# Designing a Nanobody Against N-acetylglutamate Synthase

The target, N-acetylglutamate synthase: MPTYHNKIFRPVQNTGNGETSSETRFHYQQSGNILSAAYQGGRIIQGHLLGLVDESGCIDMVYHQINDRGEIMTGKCHSIPEILPNGKIRLHEKWAWTSGDMSEGYSVIEEV

The starting nanobody, numbered sequentially along its chain: ELQLVESGGGLVQAGGSLTVSCAASGFTGDSLPSGWSRQAPGKERELVAAIWKGGSLTYADTVKGRFTISRDNAKNTLYLQMNSLKPEDTAMYYCAKVVVEDGRAVWYWGQGTQVTVSG

The predicted pose of the binder on its target:
């Protein structure tokens, strides 16, 4: 069974000039080790990511999104899963913009 | 057995400084990330600072510029230097290390050390 298939994630924490907010929702899909998601909410009008899930459950992904200023923003992200006591997944994510100021940050998202 | 033990917490006056440390024992390989999180009463645990594989650092916005994470590999110890402390920094501070065991990312947490900042 794919670990992330049909799961929805909500932001818990973000840093810097990250664009997620409490309104953002990530709709994850997975086929084998290939992960994709659509996301929206907060400053993000529409976003998509594509990633690879390794054997440990960690994810390397690239993403692109349109923000509320009409800008196309791109980035990369590495996610590490934490399995919570209730069995839900929390993802700890190191991200970096590959557009704009090229800044880096950290986010946490958690399975709804 | 794998253990993380935090120390160095205590009561400190607003504007003051404190260093907390995390001694790791029994870990035989490199961790993916290591870091500090904190939890105040009634709030979710939040990341404070992390060192990622490859050495890059991340900080929560609320502590950036005031806190510094570092590690001493010879002592197998992770540090958090906290300067310009505010009452809002009051929390239980936990260290964490993530390692790969049996092909899976596994999180280890310490028991925590309390930091209390009086206003």
């Amino acid at each position: 069974m794919p670990t992330y298939h049909n799961k929805i994630f909500r932001p818990v924490q973000n840093t810097g000039n990250g664009e997620t907010s409490s309104e953002t929702r990530f709709h994850y899909q997975q086929s084998g080790n290939i992960l994709s998601a659509a996301y929206q909410g907060g400053r993000i009008i529409q976003g998509h990511l594509l990633g690879l899930v390794d054997e440990s459950g960690c994810i390397d992904m690239v993403y692109h999104q349109i923000n509320d200023r009409g800008e196309i923003m791109t980035g990369k992200c590495h996610s590490i899963p934490e399995i919570l006591p209730n069995g839900k997944i929390r993802l700890h994510e190191k991200w970096a913009w590959t557009s704009g100021d090229m800044s880096e940050g950290y986010s946490v998202i958690e399975e709804v | 057995e794998l253990q993380l033990v935090e120390s160095g917490g205590g009561l400190v006056q607003a504007g003051g400084s404190l260093t907390v440390s995390c001694a790791a024992s029994g870990f035989t390989g490199d961790s993916l990330p290591s870091g500090w999180s904190r939890q105040a009463p009634g709030k979710e645990r939040e990341l404070v600072a992390a060192i990622w594989k490859g050495g890059s650092l991340t900080y929560a916005d609320t502590v950036k510029g005031r806190f510094t994470i570092s590690r001493d590999n010879a002592k197998n110890t992770l540090y958090l230097q906290m300067n310009s402390l505010k009452p809002e920094d009051t929390a239980m501070y936990y260290c964490a290390k993530v390692v790969v065991e049996d092909g899976r990312a596994v999180w280890y947490w310490g028991q925590g050390t309390q930091v209390t900042v009086s206003g």

Every structure and outcome described here is a computed prediction, and none has been measured.

## CDR2 and the target's strands

The first variant is W52E. In the starting design, our first incumbent, Trp52 of CDR2 lies against the target's Ile80, Glu93, Lys94 and Tyr106. W52E appears to impair predicted binding severely, and the incumbent stays. No reliable pose emerges, so there are no new contacts to read. Glutamate probably covers too little of this surface, and it brings a negative charge toward target Glu93.

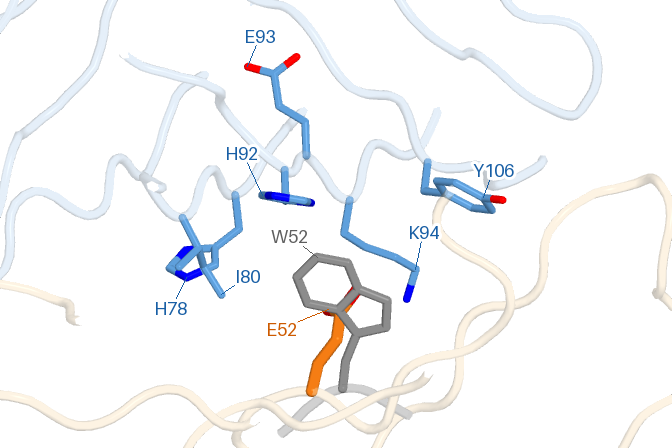
W52E, with the old side chain in gray, the new one in orange, and target residues including Ile80, Glu93, Lys94 and Tyr106 in blue. Here and below, any dashes link polar atoms that lie close in one sampled model; the discussion ignores those that don't recur across predictions.

W52Q replaces the same tryptophan, over the same patch, with an uncharged amide. The model suggests that W52Q leaves affinity far lower than before, again without a dependable pose. Since a neutral side chain also fails, charge cannot be the whole explanation. Losing the broad indole ring is the likelier common cause.

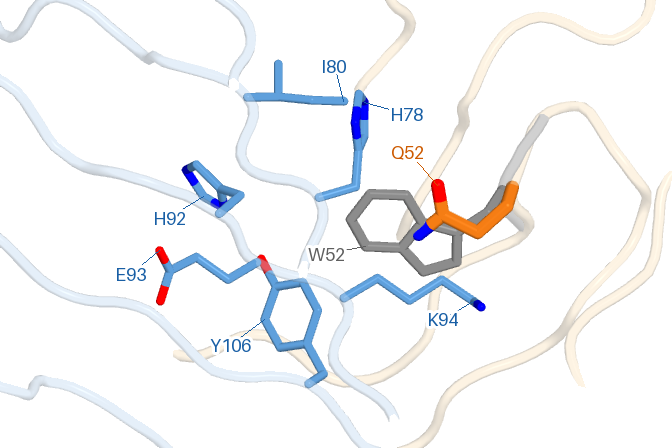
W52Q laid onto the earlier design's pose, near target Ile80, Glu93, Lys94 and Tyr106.

T58A+G103N edits two loops. Binder Thr58 in CDR2 rests on target Tyr106, while Gly103 in CDR3 shares a backbone-to-backbone hydrogen bond with target Ser56. Think of this pair as a predicted upgrade to binding, and as the new incumbent. Ala58 still meets Tyr106, and Asn103 trades the backbone bond for contact with target Glu55. In the framework, binder Glu44 gains a salt bridge to target Arg90. That bridge may help, but neither edit can claim the gain alone.

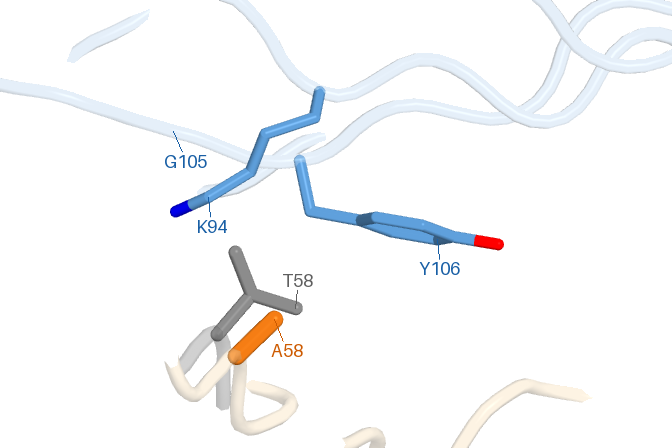
T58A beside target Lys94, Gly105 and Tyr106.

L32T+W52S introduces two small hydroxyl side chains. Leu32 in CDR1 grazes target Cys58 and Ile80, and binder Trp52 here spans target His78, Ile80, His92, Glu93, Lys94 and Tyr106. Adding these edits is expected to make binding much weaker, so both are dropped. The model cannot place this binder with confidence. Given the earlier edits at 52, losing tryptophan is probably sufficient, though Thr32 may contribute.

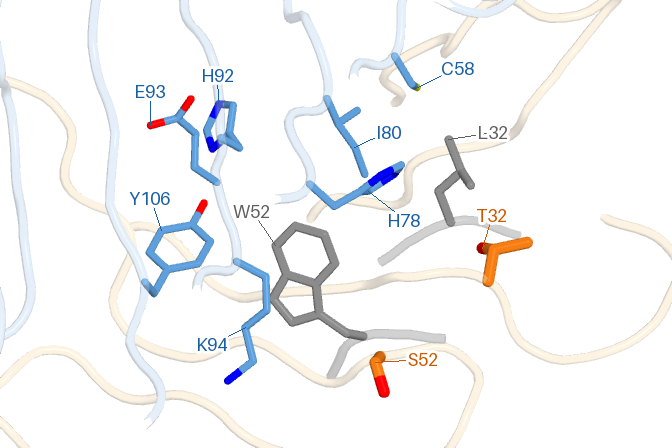
L32T+W52S laid onto the earlier design's pose, near target Cys58, Ile80, Lys94 and Tyr106.

## CDR3 and the surface around target Ser56 and Pro81

In L32I+A105Y, the first edit alters the binder leucine that skims target Cys58 and Ile80. The second replaces Ala105 of CDR3, which touches target Pro81 and hydrogen-bonds to target Ser56, backbone to backbone. The pair yields a binder predicted to grip less firmly than the incumbent. Ile32 only brushes Ile80, while Tyr105 spreads over target Ser56, Cys58 and Ile80. Binder Asn103 gains a backbone hydrogen bond to that serine, but binder Val100 loses its contact there. The bulky ring may displace the loop, although the two edits cannot be separated.

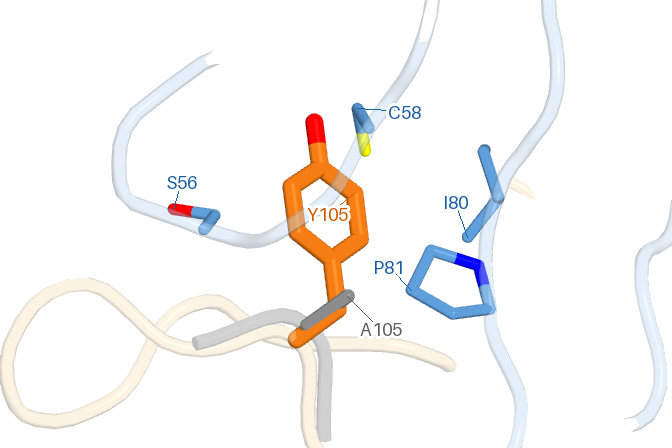
A105Y with target Ser56, Cys58, Ile80 and Pro81.

R104V+W107H stays within CDR3. Arg104 makes glancing contact with target Ser56, whereas Trp107 lies against target Ile80, Pro81, Glu82 and His92 and hydrogen-bonds to the Pro81 backbone. With both edits applied, modelled binding is sharply reduced, and no trustworthy pose remains. Suspicion falls mainly on W107H, because histidine's smaller ring would struggle to provide the same coverage and reach.

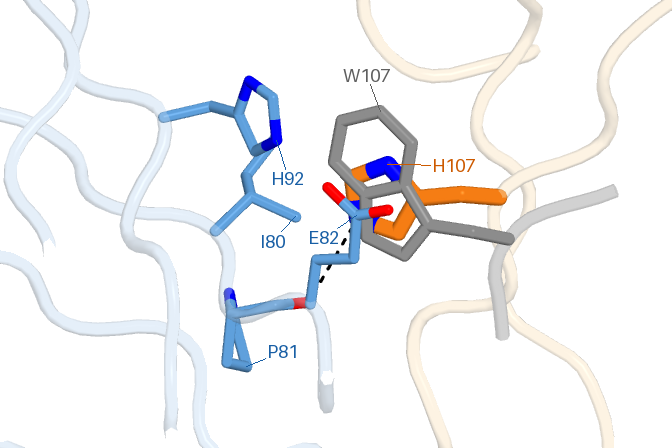
W107H with target Ile80, Pro81, Glu82 and His92.

A105V changes only the binder alanine that touches target Pro81 and bonds to the backbone of target Ser56. A105V appears to improve predicted binding, and it joins T58A+G103N in the incumbent. Val105 nestles against both Ser56 and Pro81, and the backbone hydrogen bond is no longer seen. A modest increase in nonpolar bulk plausibly fills this space well enough to outweigh that bond.

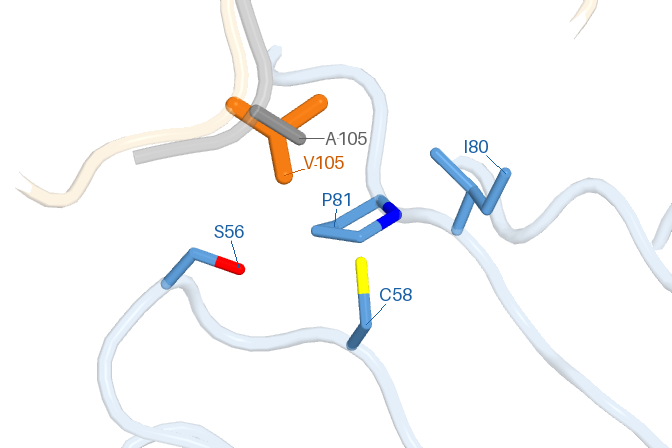
A105V with target Ser56, Cys58, Ile80 and Pro81.

## The loops around target Ile80 and Glu55

W52K puts lysine where the binder's tryptophan covers target Ile80, Glu93, Lys94 and Tyr106. The model suggests that W52K leaves affinity far below the incumbent's, and it finds no convincing pose. Lysine could in principle pair with Glu93, but it would also approach the positive Lys94. More generally, a flexible chain seems a poor substitute for a flat aromatic face.

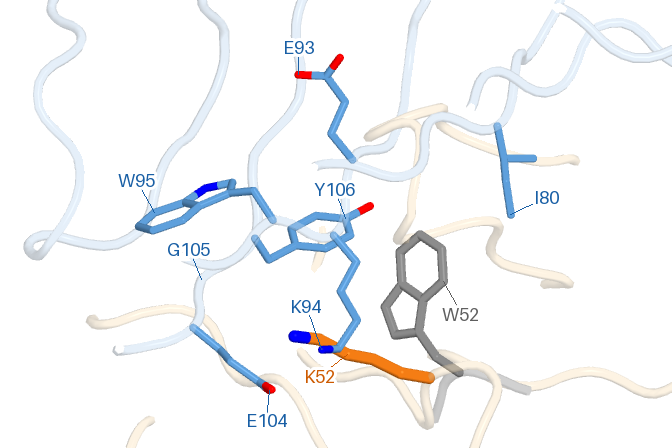
W52K laid onto the earlier design's pose, near target Ile80, Glu93, Lys94 and Tyr106.

L32M+N103L alters binder Leu32, now resting on target Ile80, and binder Asn103, which just reaches target Glu55 and Ser56. Think of the pair as neutral for predicted binding, so the incumbent stays. Met32 keeps the Ile80 contact, and Leu103 is as loosely engaged as asparagine was. With the contacts essentially preserved, both sites seem to tolerate these replacements.

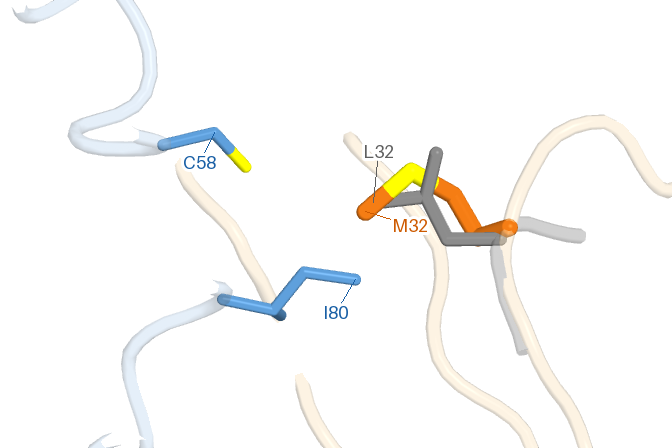
L32M beside target Cys58 and Ile80.

D30E lengthens Asp30, a CDR1 residue with no lasting target contact. Adding D30E should make no real difference to computed binding, and it is not kept. Glu30 likewise finds no steady partner. The charge is the same, and the extra methylene apparently brings nothing within reach.

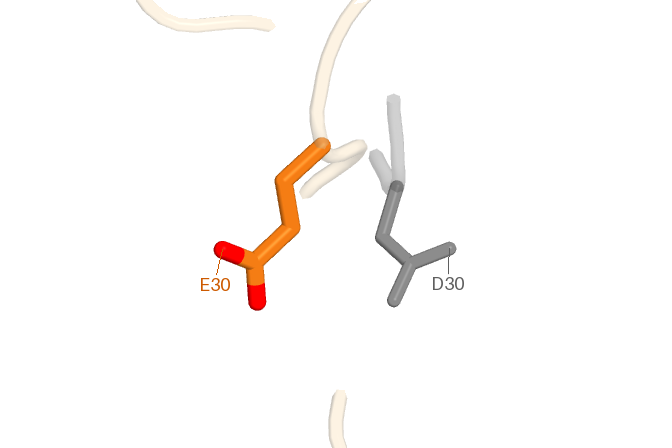
D30E, with no target residue close enough to be drawn.

N103H places an imidazole where the binder's asparagine lightly touches target Glu55 and Ser56. It yields a binder predicted to grip about as firmly as the incumbent, so Asn103 remains. His103 does form a hydrogen bond to Glu55. Such a bond may simply replace bonds that both groups would otherwise make to water, leaving little net gain.

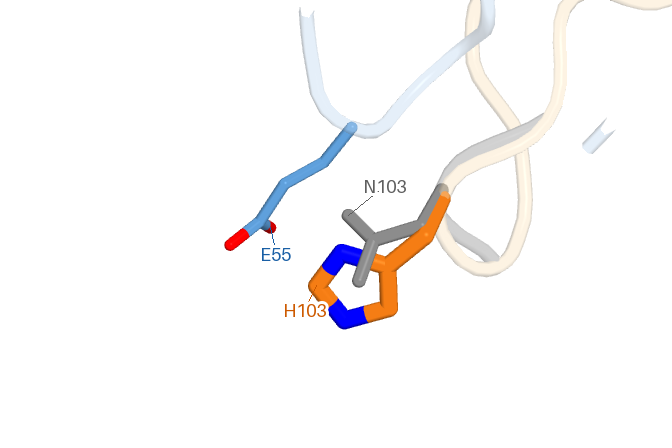
N103H beside target Glu55.

W52M+V98Y removes one aromatic ring and adds another. Binder Trp52 covers target Ile80, Glu93, Lys94 and Tyr106, while Val98 in CDR3 grazes Ile80. With these edits applied, predicted binding is greatly reduced, and the binder's placement becomes uncertain. Tyr98 may do harm of its own, but the result fits every earlier replacement at 52 and hints that hydrophobicity without tryptophan's shape is insufficient.

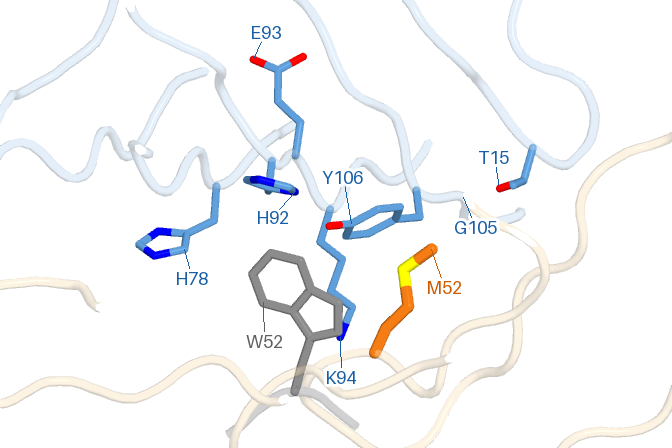
W52M with target residues including His92, Glu93, Lys94 and Tyr106.

## The CDR3 tip and the target's Glu55–Ser56 loop

R104T+V105S puts hydroxyls at neighboring binder positions. Arg104 skims target Ser56, and Val105 sits against target Ser56 and Pro81. The pair appears to impair modelled binding and is set aside. Yet Ser105 keeps the Pro81 contact, restores the backbone bond with Ser56 and adds a side-chain hydrogen bond to that residue's backbone. Binder Trp52 also picks up target His78. These gains may not repay the loss of valine's nonpolar packing, or Thr104 may carry a cost that the contacts do not show.

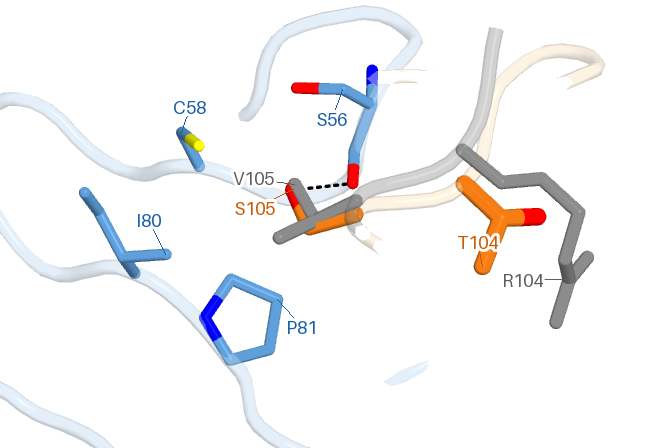
R104T+V105S with target Ser56, Cys58, Ile80 and Pro81.

N103G+V105P restores glycine where binder Asn103 brushes target Glu55 and Ser56, and puts proline where Val105 meets target Ser56 and Pro81. The model suggests that the pair leaves affinity much lower than before. Gly103 regains its backbone bond with Ser56, and Pro105 touches target Ser56, Ile80 and Pro81, so the contacts do not explain the drop. Proline restricts the backbone and lacks an amide hydrogen, which may strain the loop, while glycine may loosen it.

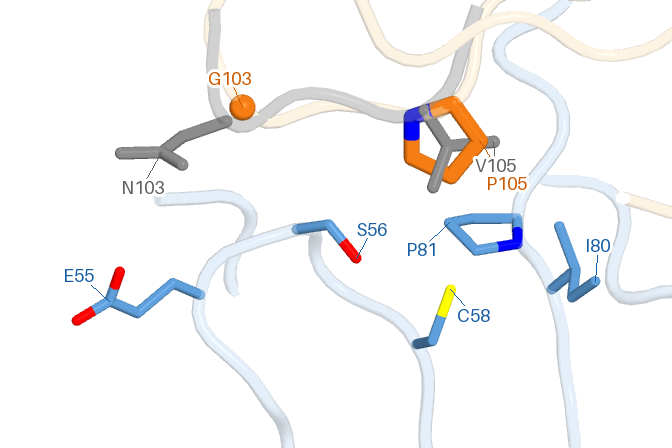
N103G+V105P with target Glu55, Ser56, Cys58, Ile80 and Pro81.

V100I adds a carbon to binder Val100, which leans on target Ser56. Think of V100I as a neutral edit for predicted binding, leaving the incumbent in place. Although larger, Ile100 touches the serine only faintly. There may be no pocket here for the extra bulk to fill.

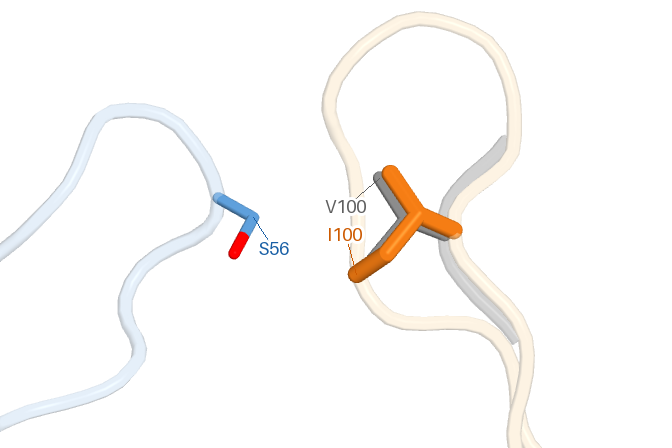
V100I beside target Ser56.

## CDR1, CDR3 and the strand bearing target Ile80

S34M gives a longer, nonpolar side chain to Ser34 of CDR1, which has no persistent contact with the target. Adding S34M is expected to leave binding much the same, and serine is retained. Met34 makes no stable contact either, suggesting that this position contributes little directly.

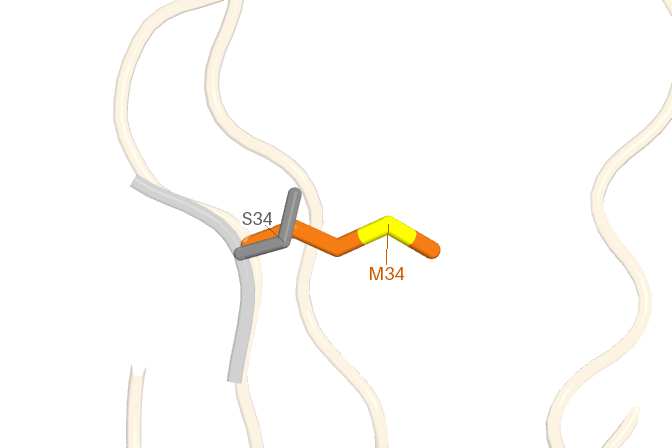
S34M, with no target residue near enough to be drawn.

L32V shortens the binder leucine that rests on target Ile80. It yields a binder that, in the model, grips about as firmly as the incumbent, so Leu32 stays. Val32 has no steady contact with the target. Since the contact disappears at no evident cost, it probably carries little of the interface.

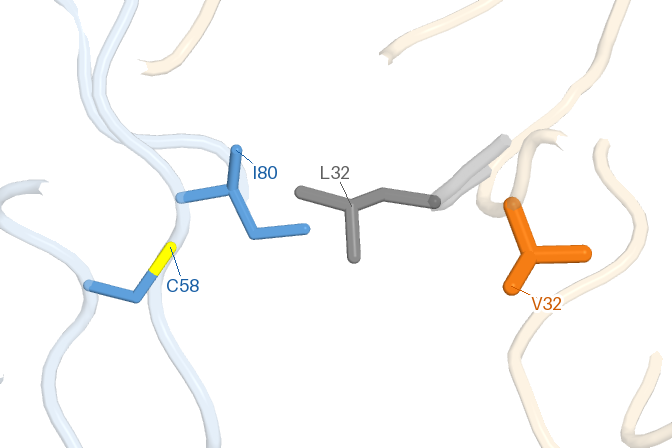
L32V near target Cys58 and Ile80.

W107L replaces the CDR3 tryptophan that covers target Ile80, Pro81, Glu82 and His92 and bonds to the Pro81 backbone. With W107L applied, computed binding is drastically reduced, and the model settles on no reliable pose. This single edit isolates position 107, as R104V+W107H could not. Leucine offers nonpolar bulk and histidine a ring with a hydrogen-bond donor, but the site seems to need the size and donor geometry of an indole.

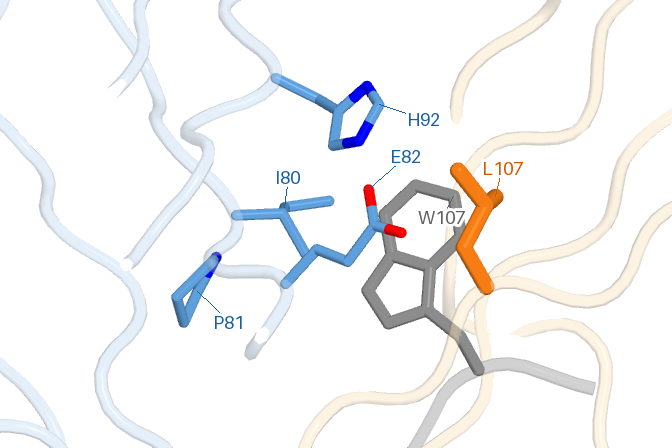
W107L with target Ile80, Pro81, Glu82 and His92.

P33L exchanges Pro33 of CDR1, which lies against target Ile80, for leucine. P33L appears to improve predicted binding, and the variant becomes the incumbent. Leu33 only grazes Ile80, so direct contact does not account for the gain. Releasing proline's backbone constraint might let CDR1 settle more comfortably, but that is conjecture.

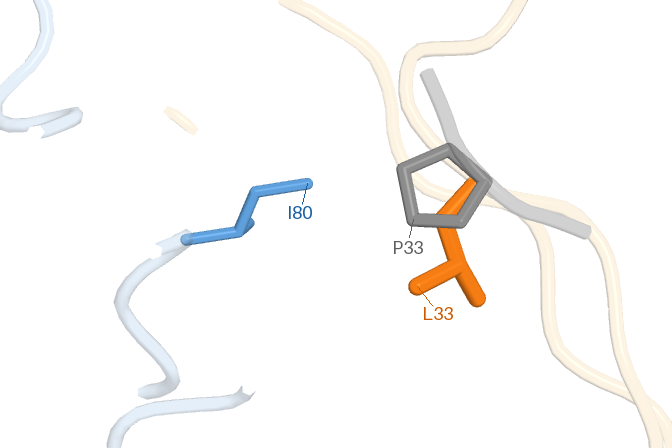
P33L beside target Ile80.

## The interface as a whole

The best design overall carries P33L+T58A+G103N+A105V. It is predicted to bind far better than the starting nanobody, and its interface is modelled with confidence.

Its sequence: ELQLVESGGGLVQAGGSLTVSCAASGFTGDSLLSGWSRQAPGKERELVAAIWKGGSLAYADTVKGRFTISRDNAKNTLYLQMNSLKPEDTAMYYCAKVVVEDNRVVWYWGQGTQVTVSG

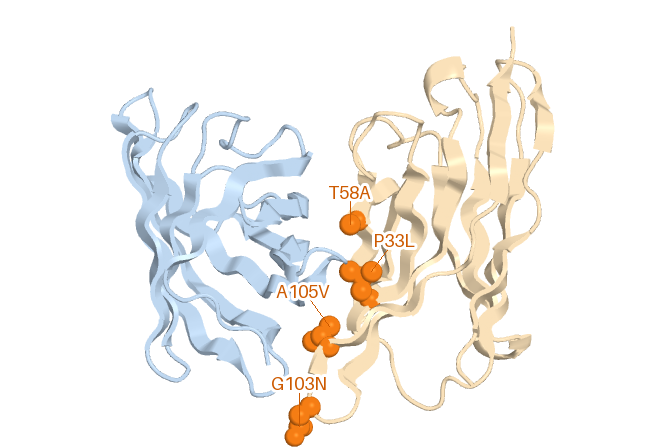
The whole final complex, with the target in pale blue, the binder in pale orange and the side chains that differ from the start as orange spheres.

Above all, the predictions favor tryptophan at binder positions 52 and 107. Trp52 covers target Ile80, Glu93, Lys94 and Tyr106. Trp107 lies against target Pro81, Glu82 and His92 and hydrogen-bonds to the Pro81 backbone. Every variant lacking either tryptophan loses its reliable pose.

The binder's framework extends this surface. Glu44 forms salt bridges with target Arg10 and Arg90, and Arg45 with target Glu82. Leu47 meets target Gln13 and Tyr106, and Asp61 meets target Thr15 and Gly16. No variant edits these positions, so their importance is inferred from structure alone.

Around the tryptophans, the predictions favor a compact nonpolar valine at binder position 105 and leucine over proline at 33. Ala58 and Asn103 are supported as a pair. The binder tolerates the swaps at 30, 34 and 100, methionine or valine at 32, and leucine or histidine at 103, without predicted benefit.

The predictions argue against replacing either tryptophan and, more tentatively, against tyrosine, serine or proline at 105, each seen only alongside another edit. Extra hydrogen bonds to the target's Glu55–Ser56 loop bring no dependable reward. What this target appears to want is broad aromatic coverage of its strands, with modest nonpolar packing beside them.